The starting design was a 120-residue nanobody (VHH) against a nucleotidyl transferase of the AbiEii/AbiGii toxin family from leotiomyceta. All structures and binding effects described here were computed, not measured.

Target sequence: MPKSSPITAPLREALVECFRATTRLVRPELRRQLVLVGGAASIAHSSVFYTEDVDVAAPPSVLTDIWERVTAGALNFSLEPDGKIAFDASQGFRVRIDLIEYGKDIIERIHVAEPFYEGSVASMSDLLVFRAVTVVDRGSDGEAADFRWLLSEVARVGQILPGLTSEELEYISEAGRSCLGGLDRLLLFAILSEQNASAL

Starting binder: QVQLVESGGGLVQAGGSLRLSCAASGSTFRIYLMGWYRQAPGKQREVVATSAYEGYTNYADSVKGRFTISRDNDKNTVDLQMNNLKPEDTADYYCRAEGVSPFLEKYDYWGQGTQVTVSS

Predicted complex (target, then binder):
């Protein structure tokens, strides 16, 4: 059965607390370099779709600092048996954290990061592109719902997607074919740049 | 897609040593966590040891001091040196890799397994 239930307020608060605690592991001048991505980033943009994990993109040196602080016993952080970092949030959730390198060829697709508390969050337009990939590759109802929500929000605020590679355009096009109805396909077309739209 | 290829299993006397090796091949993403898991007959699969990309390691209590995990980030390989083996270490050993694609998509891969049998 797909997980389509709304996120509860305590869990949403726990995800935010976890992100903020993670940013505070590094020096203040580096905190903006931590970029929230994934489902928790959609939650930061006021999505209601369920998610349990915090995904943080950061440069290699910042990730090393985070690992050093956690292994040194930073309050409420721990290593899980499977080697992942976890945070014990005050609401009683143990939140899992994925640390993703930013700036090498792995995550250079973040074009716009916005302030979010002490750190940053990927823009909805960047998140929409990322979600298109998971919609095509996995196709879950939850991923499709998040994709549709991001599309409607990007369109509502009048944003245009960044310049996309041909590979990204293929993912966007296929995600549109697989999970959008006619009106939503028009919205998708409306947020593409002239060059991107002509490739479709 | 990533494929995990394991090697090094076999039959060994109690007190002996084995070295397991696992290599990730194919379209290689950033693999930020690699590890070894094992499953004995009739038991649940359990974590044995993990190695993060940054070099941090973790071990199950039952293997601490006897097993050593090592990782080569350039080759995306992970080895498990198993010393002072005991009959209770008998299990199928599985390599696991978790990574992220250039599109920030998370992937989780498992190998086919390699059998380790420790006789008394």

Numbering is sequential along each chain, not by an antibody scheme. The binder's CDR3 set Phe103 and Leu104 against a largely hydrophobic surface including target Ile110, Phe130 and Val133. Beside them, Glu105 formed a salt bridge with target Arg138, and Lys106 with target Asp55 and Asp98. CDR2 lay against target Trp67 and the loop around Asp82, while CDR1 reached target Asp98 and Glu101.

## Mutant 1

Once p.Tyr56Lys and p.Pro102Ile were introduced, the predicted interaction weakened greatly relative to the starting design. Binder Tyr56 had rested on target Trp67 and Thr71, and the Pro102 backbone had hydrogen-bonded to target Arg109. The mutant could not be placed reliably, so lost aromatic packing or altered loop shape were only possible explanations.

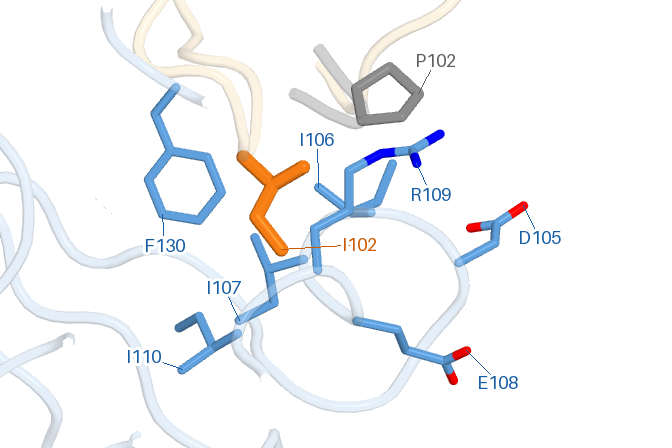
The p.Pro102Ile edit overlaid on the earlier pose near target Arg109 and Ile110, with the old side chain gray, the new orange and target residues blue. In every panel, a dashed line is a polar contact in that particular model; some don't hold up in repeat predictions, and the text doesn't count them.

## Mutant 2

Introducing p.Ser101Gly, p.Phe103Tyr and p.Leu104Ser sharply decreased predicted affinity, leaving no dependable model of the complex. Serine may have been too small and polar to replace leucine against target Ile110 and Phe130, and glycine may have loosened CDR3.

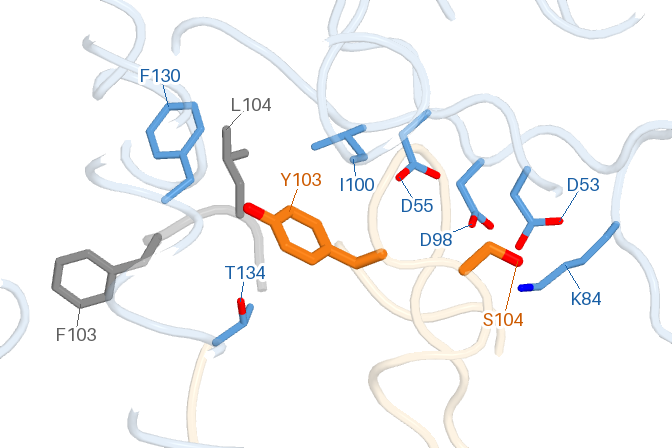
The p.Phe103Tyr and p.Leu104Ser edits overlaid on the earlier pose, with target Asp98, Ile100 and Phe130.

## Mutant 3

For the mutant with p.Ala52Ile and p.Leu104Phe, predicted binding was stronger than that of the running best. Phe104 kept leucine's contacts and extended to target Val37, Ala57, Ile100 and Ile106, suggesting that the ring filled a hydrophobic pocket more fully. Ile52 stayed on target Trp67 and also reached Lys84. Either edit could have contributed, and both were carried forward.

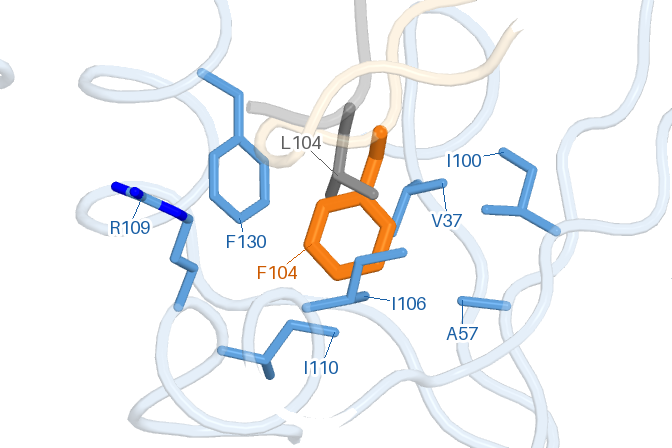
The p.Leu104Phe edit among target Val37, Ala57, Ile100, Ile110 and Phe130.

## Mutant 4

With p.Arg30Asn, p.Tyr32Glu and p.Phe103Ile in place, the modelled interaction became much weaker. Ile103 retained target Phe130 and Val133 but lost the ring's contacts with Arg109, Glu167 and Glu168. Both CDR1 positions only grazed the target before and after, although Glu32 brought a possibly unfavorable negative charge near target Glu101.

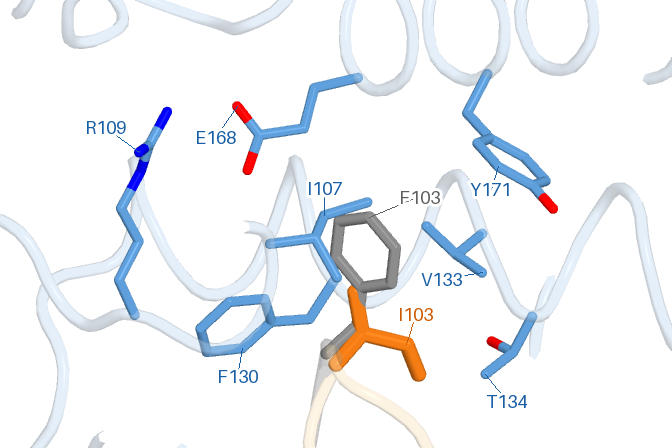
The p.Phe103Ile edit beside target Arg109, Phe130, Val133 and Glu168.

## Mutant 5

Introducing p.Thr50Tyr and p.Phe104Thr greatly lowered computed affinity, and no convincing pose emerged. Binder Thr50 had hydrogen-bonded to the backbone of target Asp82, where tyrosine may have been too bulky. Threonine probably could not fill the pocket that had held Phe104.

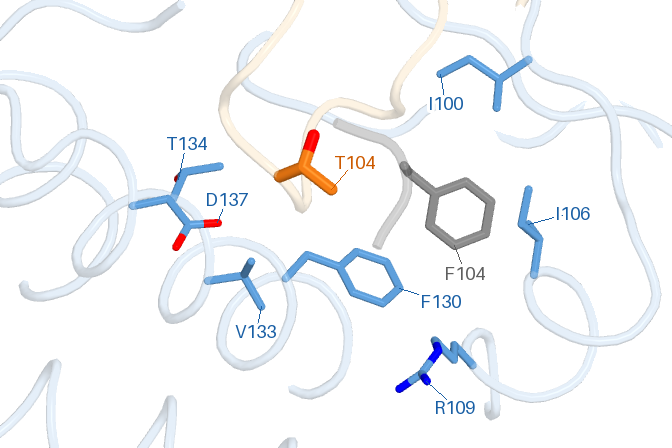
The p.Phe104Thr edit overlaid on the earlier pose, near target Ile100, Ile106 and Phe130.

## Mutant 6

The mutant carrying p.Tyr56Ile and p.Phe104Met was predicted to bind far more weakly than the running best. Ile56 still met target Trp67 and added Thr64. Met104 gained target Tyr102 and Arg109 but lost Val37, Ala57, Ile106 and Ile110, suggesting that a flexible chain substituted poorly for the ring. Binder Thr50 also parted from target Asp82.

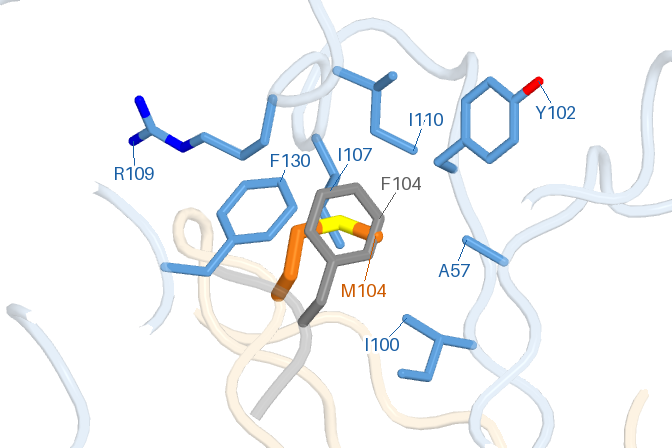
The p.Phe104Met edit with target Ile100, Tyr102, Arg109 and Phe130.

## Mutant 7

Once p.Thr50Tyr and p.Tyr53Val were made, the predicted interaction weakened severely, and the binder's placement became uncertain. Binder Tyr53 had lain against target Trp67 and hydrogen-bonded to Thr64 and the Pro60 backbone, bonds that a valine side chain cannot form. Crowding at binder position 50 was again plausible.

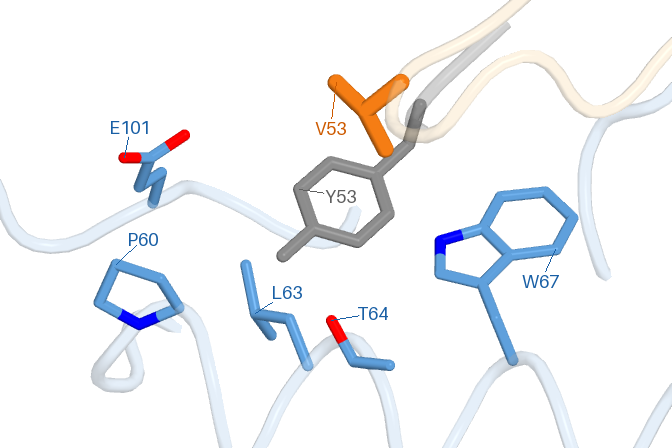
The p.Tyr53Val edit overlaid on the earlier pose, near target Pro60, Thr64 and Trp67.

## Mutant 8

Introducing p.Ile52Leu and p.Glu105Ser cut expected affinity steeply and yielded no trustworthy pose. Binder Glu105 had formed salt bridges with target Arg131 and Arg138, which a short, neutral serine could not replace. Leucine's different branching may also have fitted less well against target Trp67 and Lys84.

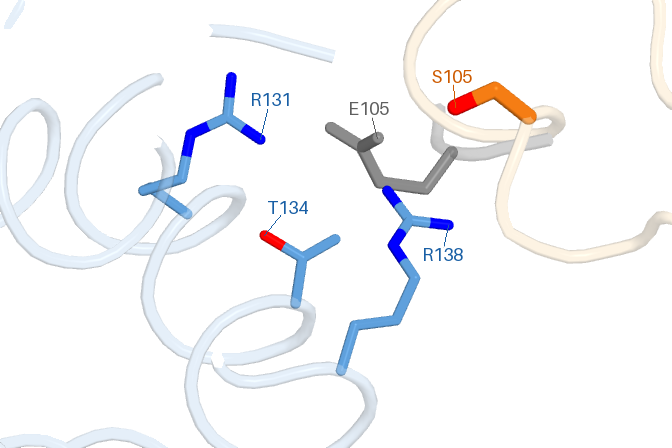
The p.Glu105Ser edit overlaid on the earlier pose, with target Arg131, Thr134 and Arg138.

## Mutant 9

For the mutant with p.Leu33Trp and p.Thr50Ser, computed binding was on par with that of the running best. Ser50 preserved the hydrogen bond to the target Asp82 backbone, which Trp33 also bonded while staying against target Lys84. Losing the salt bridge from binder Arg96 to target Asp82 may have offset that gain. Neither edit was kept.

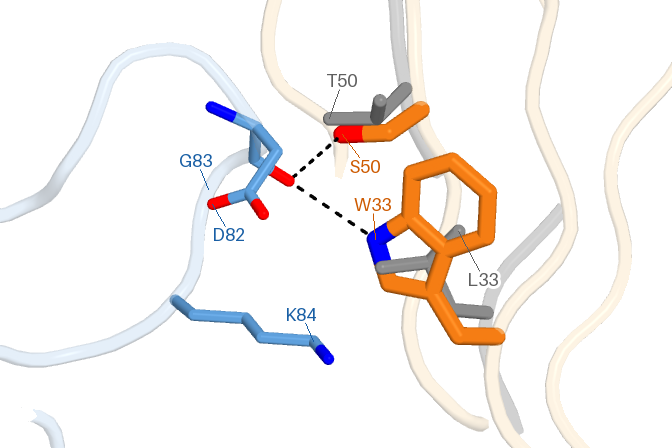
The p.Leu33Trp and p.Thr50Ser edits beside target Asp82, Gly83 and Lys84.

## Mutant 10

Once p.Gly99Met, p.Ser101Asn and p.Phe103Tyr were introduced, the predicted interaction strengthened. Tyr103 kept most of the ring's packing and added a hydrogen bond to target Glu168, a natural partner for its hydroxyl. Met99 made no lasting contact and Asn101 only brushed target Val133, but either could have influenced loop shape. All three edits entered the running best.

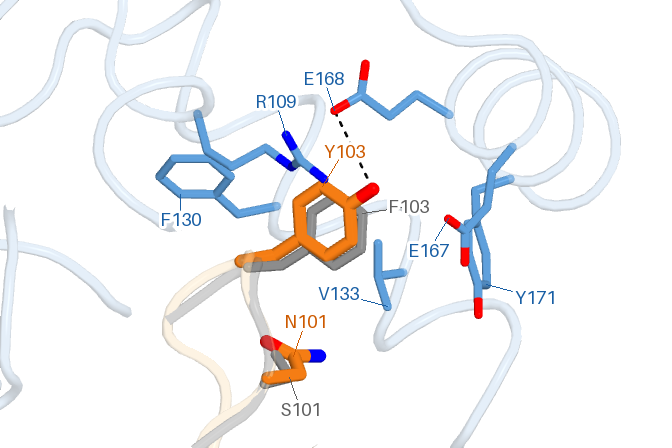
The p.Phe103Tyr and p.Ser101Asn edits with target Arg109, Phe130, Val133 and Glu168.

## Mutant 11

Introducing p.Thr50Val and p.Tyr103Ile greatly decreased predicted affinity. Each edit removed a hydroxyl from a residue that had hydrogen-bonded to the target, at the Asp82 backbone and Glu168 respectively. Those losses and the missing ring were plausible causes, though the new pose was too uncertain to tell.

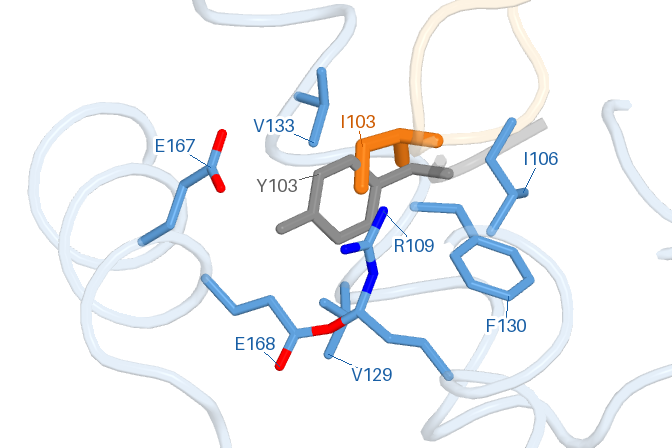
The p.Tyr103Ile edit near target Arg109, Phe130, Val133 and Glu168.

## Mutant 12

The mutant with p.Gly55Thr and p.Val100Ile was predicted to bind more strongly than the running best. The edited residues' contacts did not explain this: position 55 stayed clear of the target, and binder Ile100 touched target Ile100 as valine had. Elsewhere, binder Tyr32 gained a hydrogen bond to target Asp98, and binder Tyr53 switched its backbone bonding from target Pro60 to Leu99 and Glu101. Both edits were carried forward.

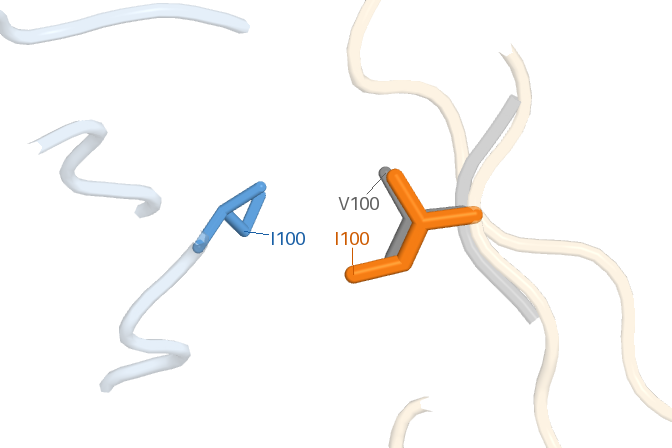
The binder's p.Val100Ile edit beside target Ile100.

## Mutant 13

After p.Tyr53Thr and p.Asn58Leu were introduced, the modelled interaction weakened greatly. Thr53 no longer reached target Leu99 or Glu101, while Leu58 stayed against target Gly83 but lost the hydrogen bond to Pro81. Both sites seemed to suit polar side chains long enough to meet the target's backbone.

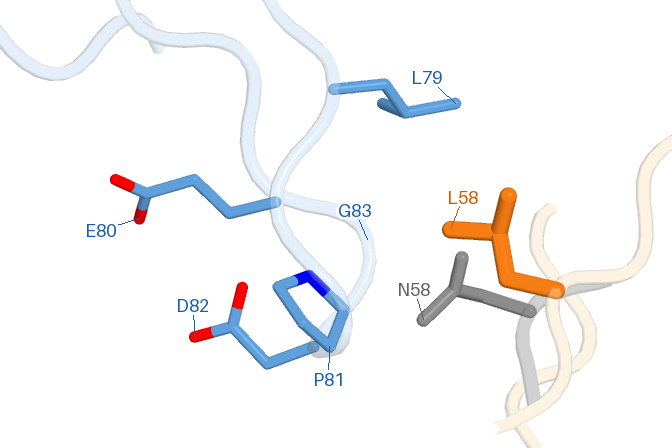
The p.Asn58Leu edit beside target Pro81, Asp82 and Gly83.

## Mutant 14

Introducing p.Tyr32Thr and p.Tyr103Phe decreased computed affinity. Thr32 gave up tyrosine's packing and its hydrogen bonds to target Asp98 and the Leu99 backbone. Phe103 kept the same neighbors but could not hydrogen-bond to target Glu168. Either loss could have accounted for the decline.

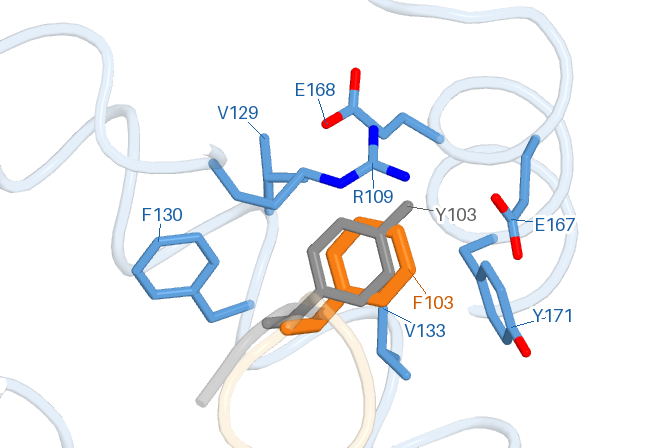
The p.Tyr103Phe edit among target Arg109, Phe130, Val133 and Glu168.

## Mutant 15

For the mutant combining p.Tyr56Ile, p.Tyr103His and p.Phe104Val, predicted binding was far weaker than that of the running best. Ile56 and His103 kept their predecessors' partners, including the hydrogen bond to target Glu168. Val104 reached only target Ile100, making an underfilled pocket the likeliest explanation.

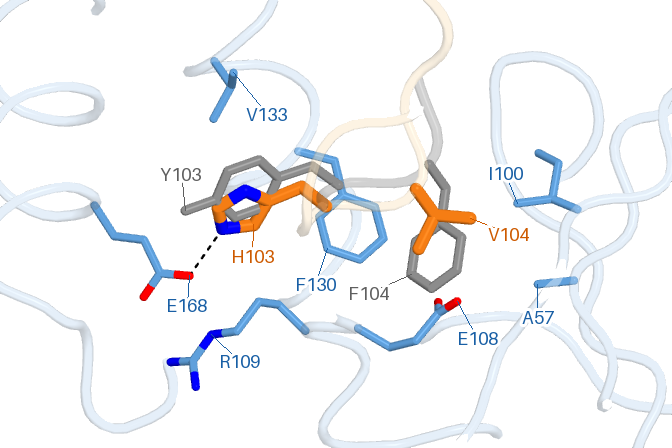
The p.Tyr103His and p.Phe104Val edits with target Ala57, Ile100, Phe130 and Glu168.

## Mutant 16

Once p.Leu33Met and p.Lys106Ile were introduced, the predicted interaction stayed about the same. Met33 lost touch with target Lys84. Ile106 gave up the salt bridges to target Asp55 and Asp98 but kept its backbone hydrogen bond to target Arg138. New packing against target Ile100 and relief of repulsion from Lys84 may have compensated. Neither edit was retained.

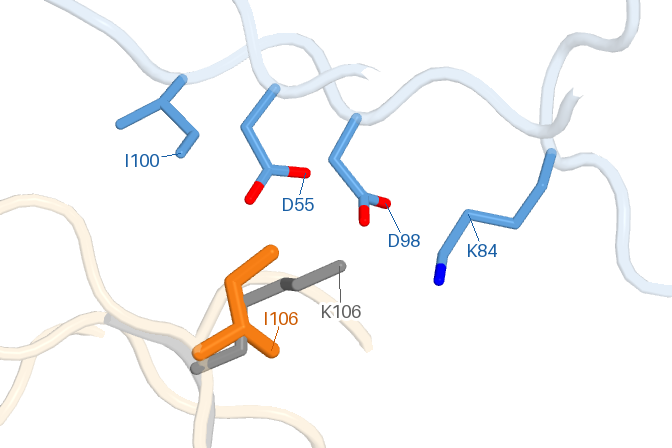
The p.Lys106Ile edit among target Asp55, Lys84, Asp98 and Ile100.

## Mutant 17

Introducing p.Arg30Glu, p.Tyr32Asp and p.Phe104Trp sharply reduced expected affinity, with no reliable pose to inspect. Binder Arg30 had paired with target Glu101, and Tyr32 with target Asp98, so acidic replacements probably faced repulsion. Tryptophan may also have been too large for the pocket.

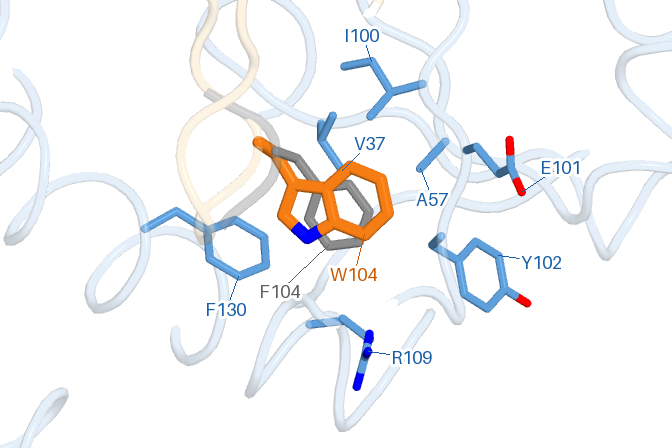
The p.Phe104Trp edit overlaid on the earlier pose, with target Val37, Ala57, Ile100 and Phe130.

## The overall best

Mutant 12 was the overall best, with predicted binding far stronger than that of the starting design. It carried p.Ala52Ile, p.Gly55Thr, p.Gly99Met, p.Val100Ile, p.Ser101Asn, p.Phe103Tyr and p.Leu104Phe.

Final binder: QVQLVESGGGLVQAGGSLRLSCAASGSTFRIYLMGWYRQAPGKQREVVATSIYETYTNYADSVKGRFTISRDNDKNTVDLQMNNLKPEDTADYYCRAEMINPYFEKYDYWGQGTQVTVSS

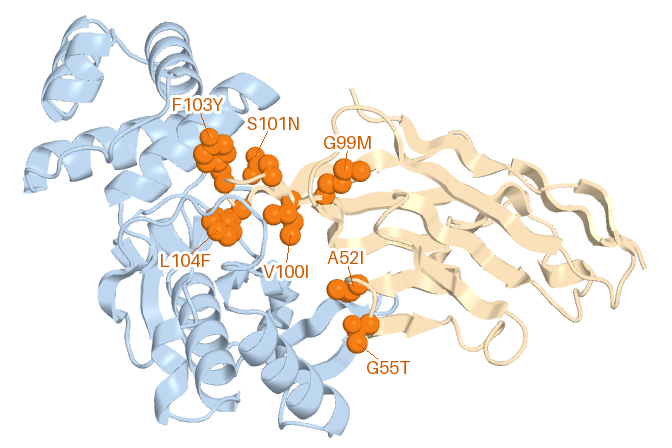
The whole final complex, with the target pale blue, the binder pale orange and side chains that differ from the start as orange spheres.

## What the predictions favored

Every mutant combined edits, so preferences at individual positions remained inferences. The predictions favored an aromatic pair in CDR3: Phe104 in the pocket lined by target Val37, Ala57, Ile100, Ile110 and Phe130, and Tyr103 lying across target Phe130 and Val133 while hydrogen-bonding to Glu168. Next to them, an acidic residue at binder position 105 suited target Arg131 and Arg138.

Around that core, they favored tyrosines at binder positions 32 and 53 to hydrogen-bond along target Asp98 to Glu101, with a positive Arg30 nearby. A small hydroxyl residue at position 50 and Asn58 suited the backbone of target Asp82 and Pro81, while binder Ile52 and Tyr56 supplied hydrophobic and aromatic cover for target Trp67. Binder positions 33 and 106 appeared more tolerant.

The predictions argued against replacing binder Phe104 with smaller, more flexible or bulkier side chains, putting isoleucine at 103, or placing tyrosine or valine at 50. They also disfavored shortening the interface tyrosines, neutralizing Glu105, and presenting acidic CDR1 residues to target Asp98 and Glu101.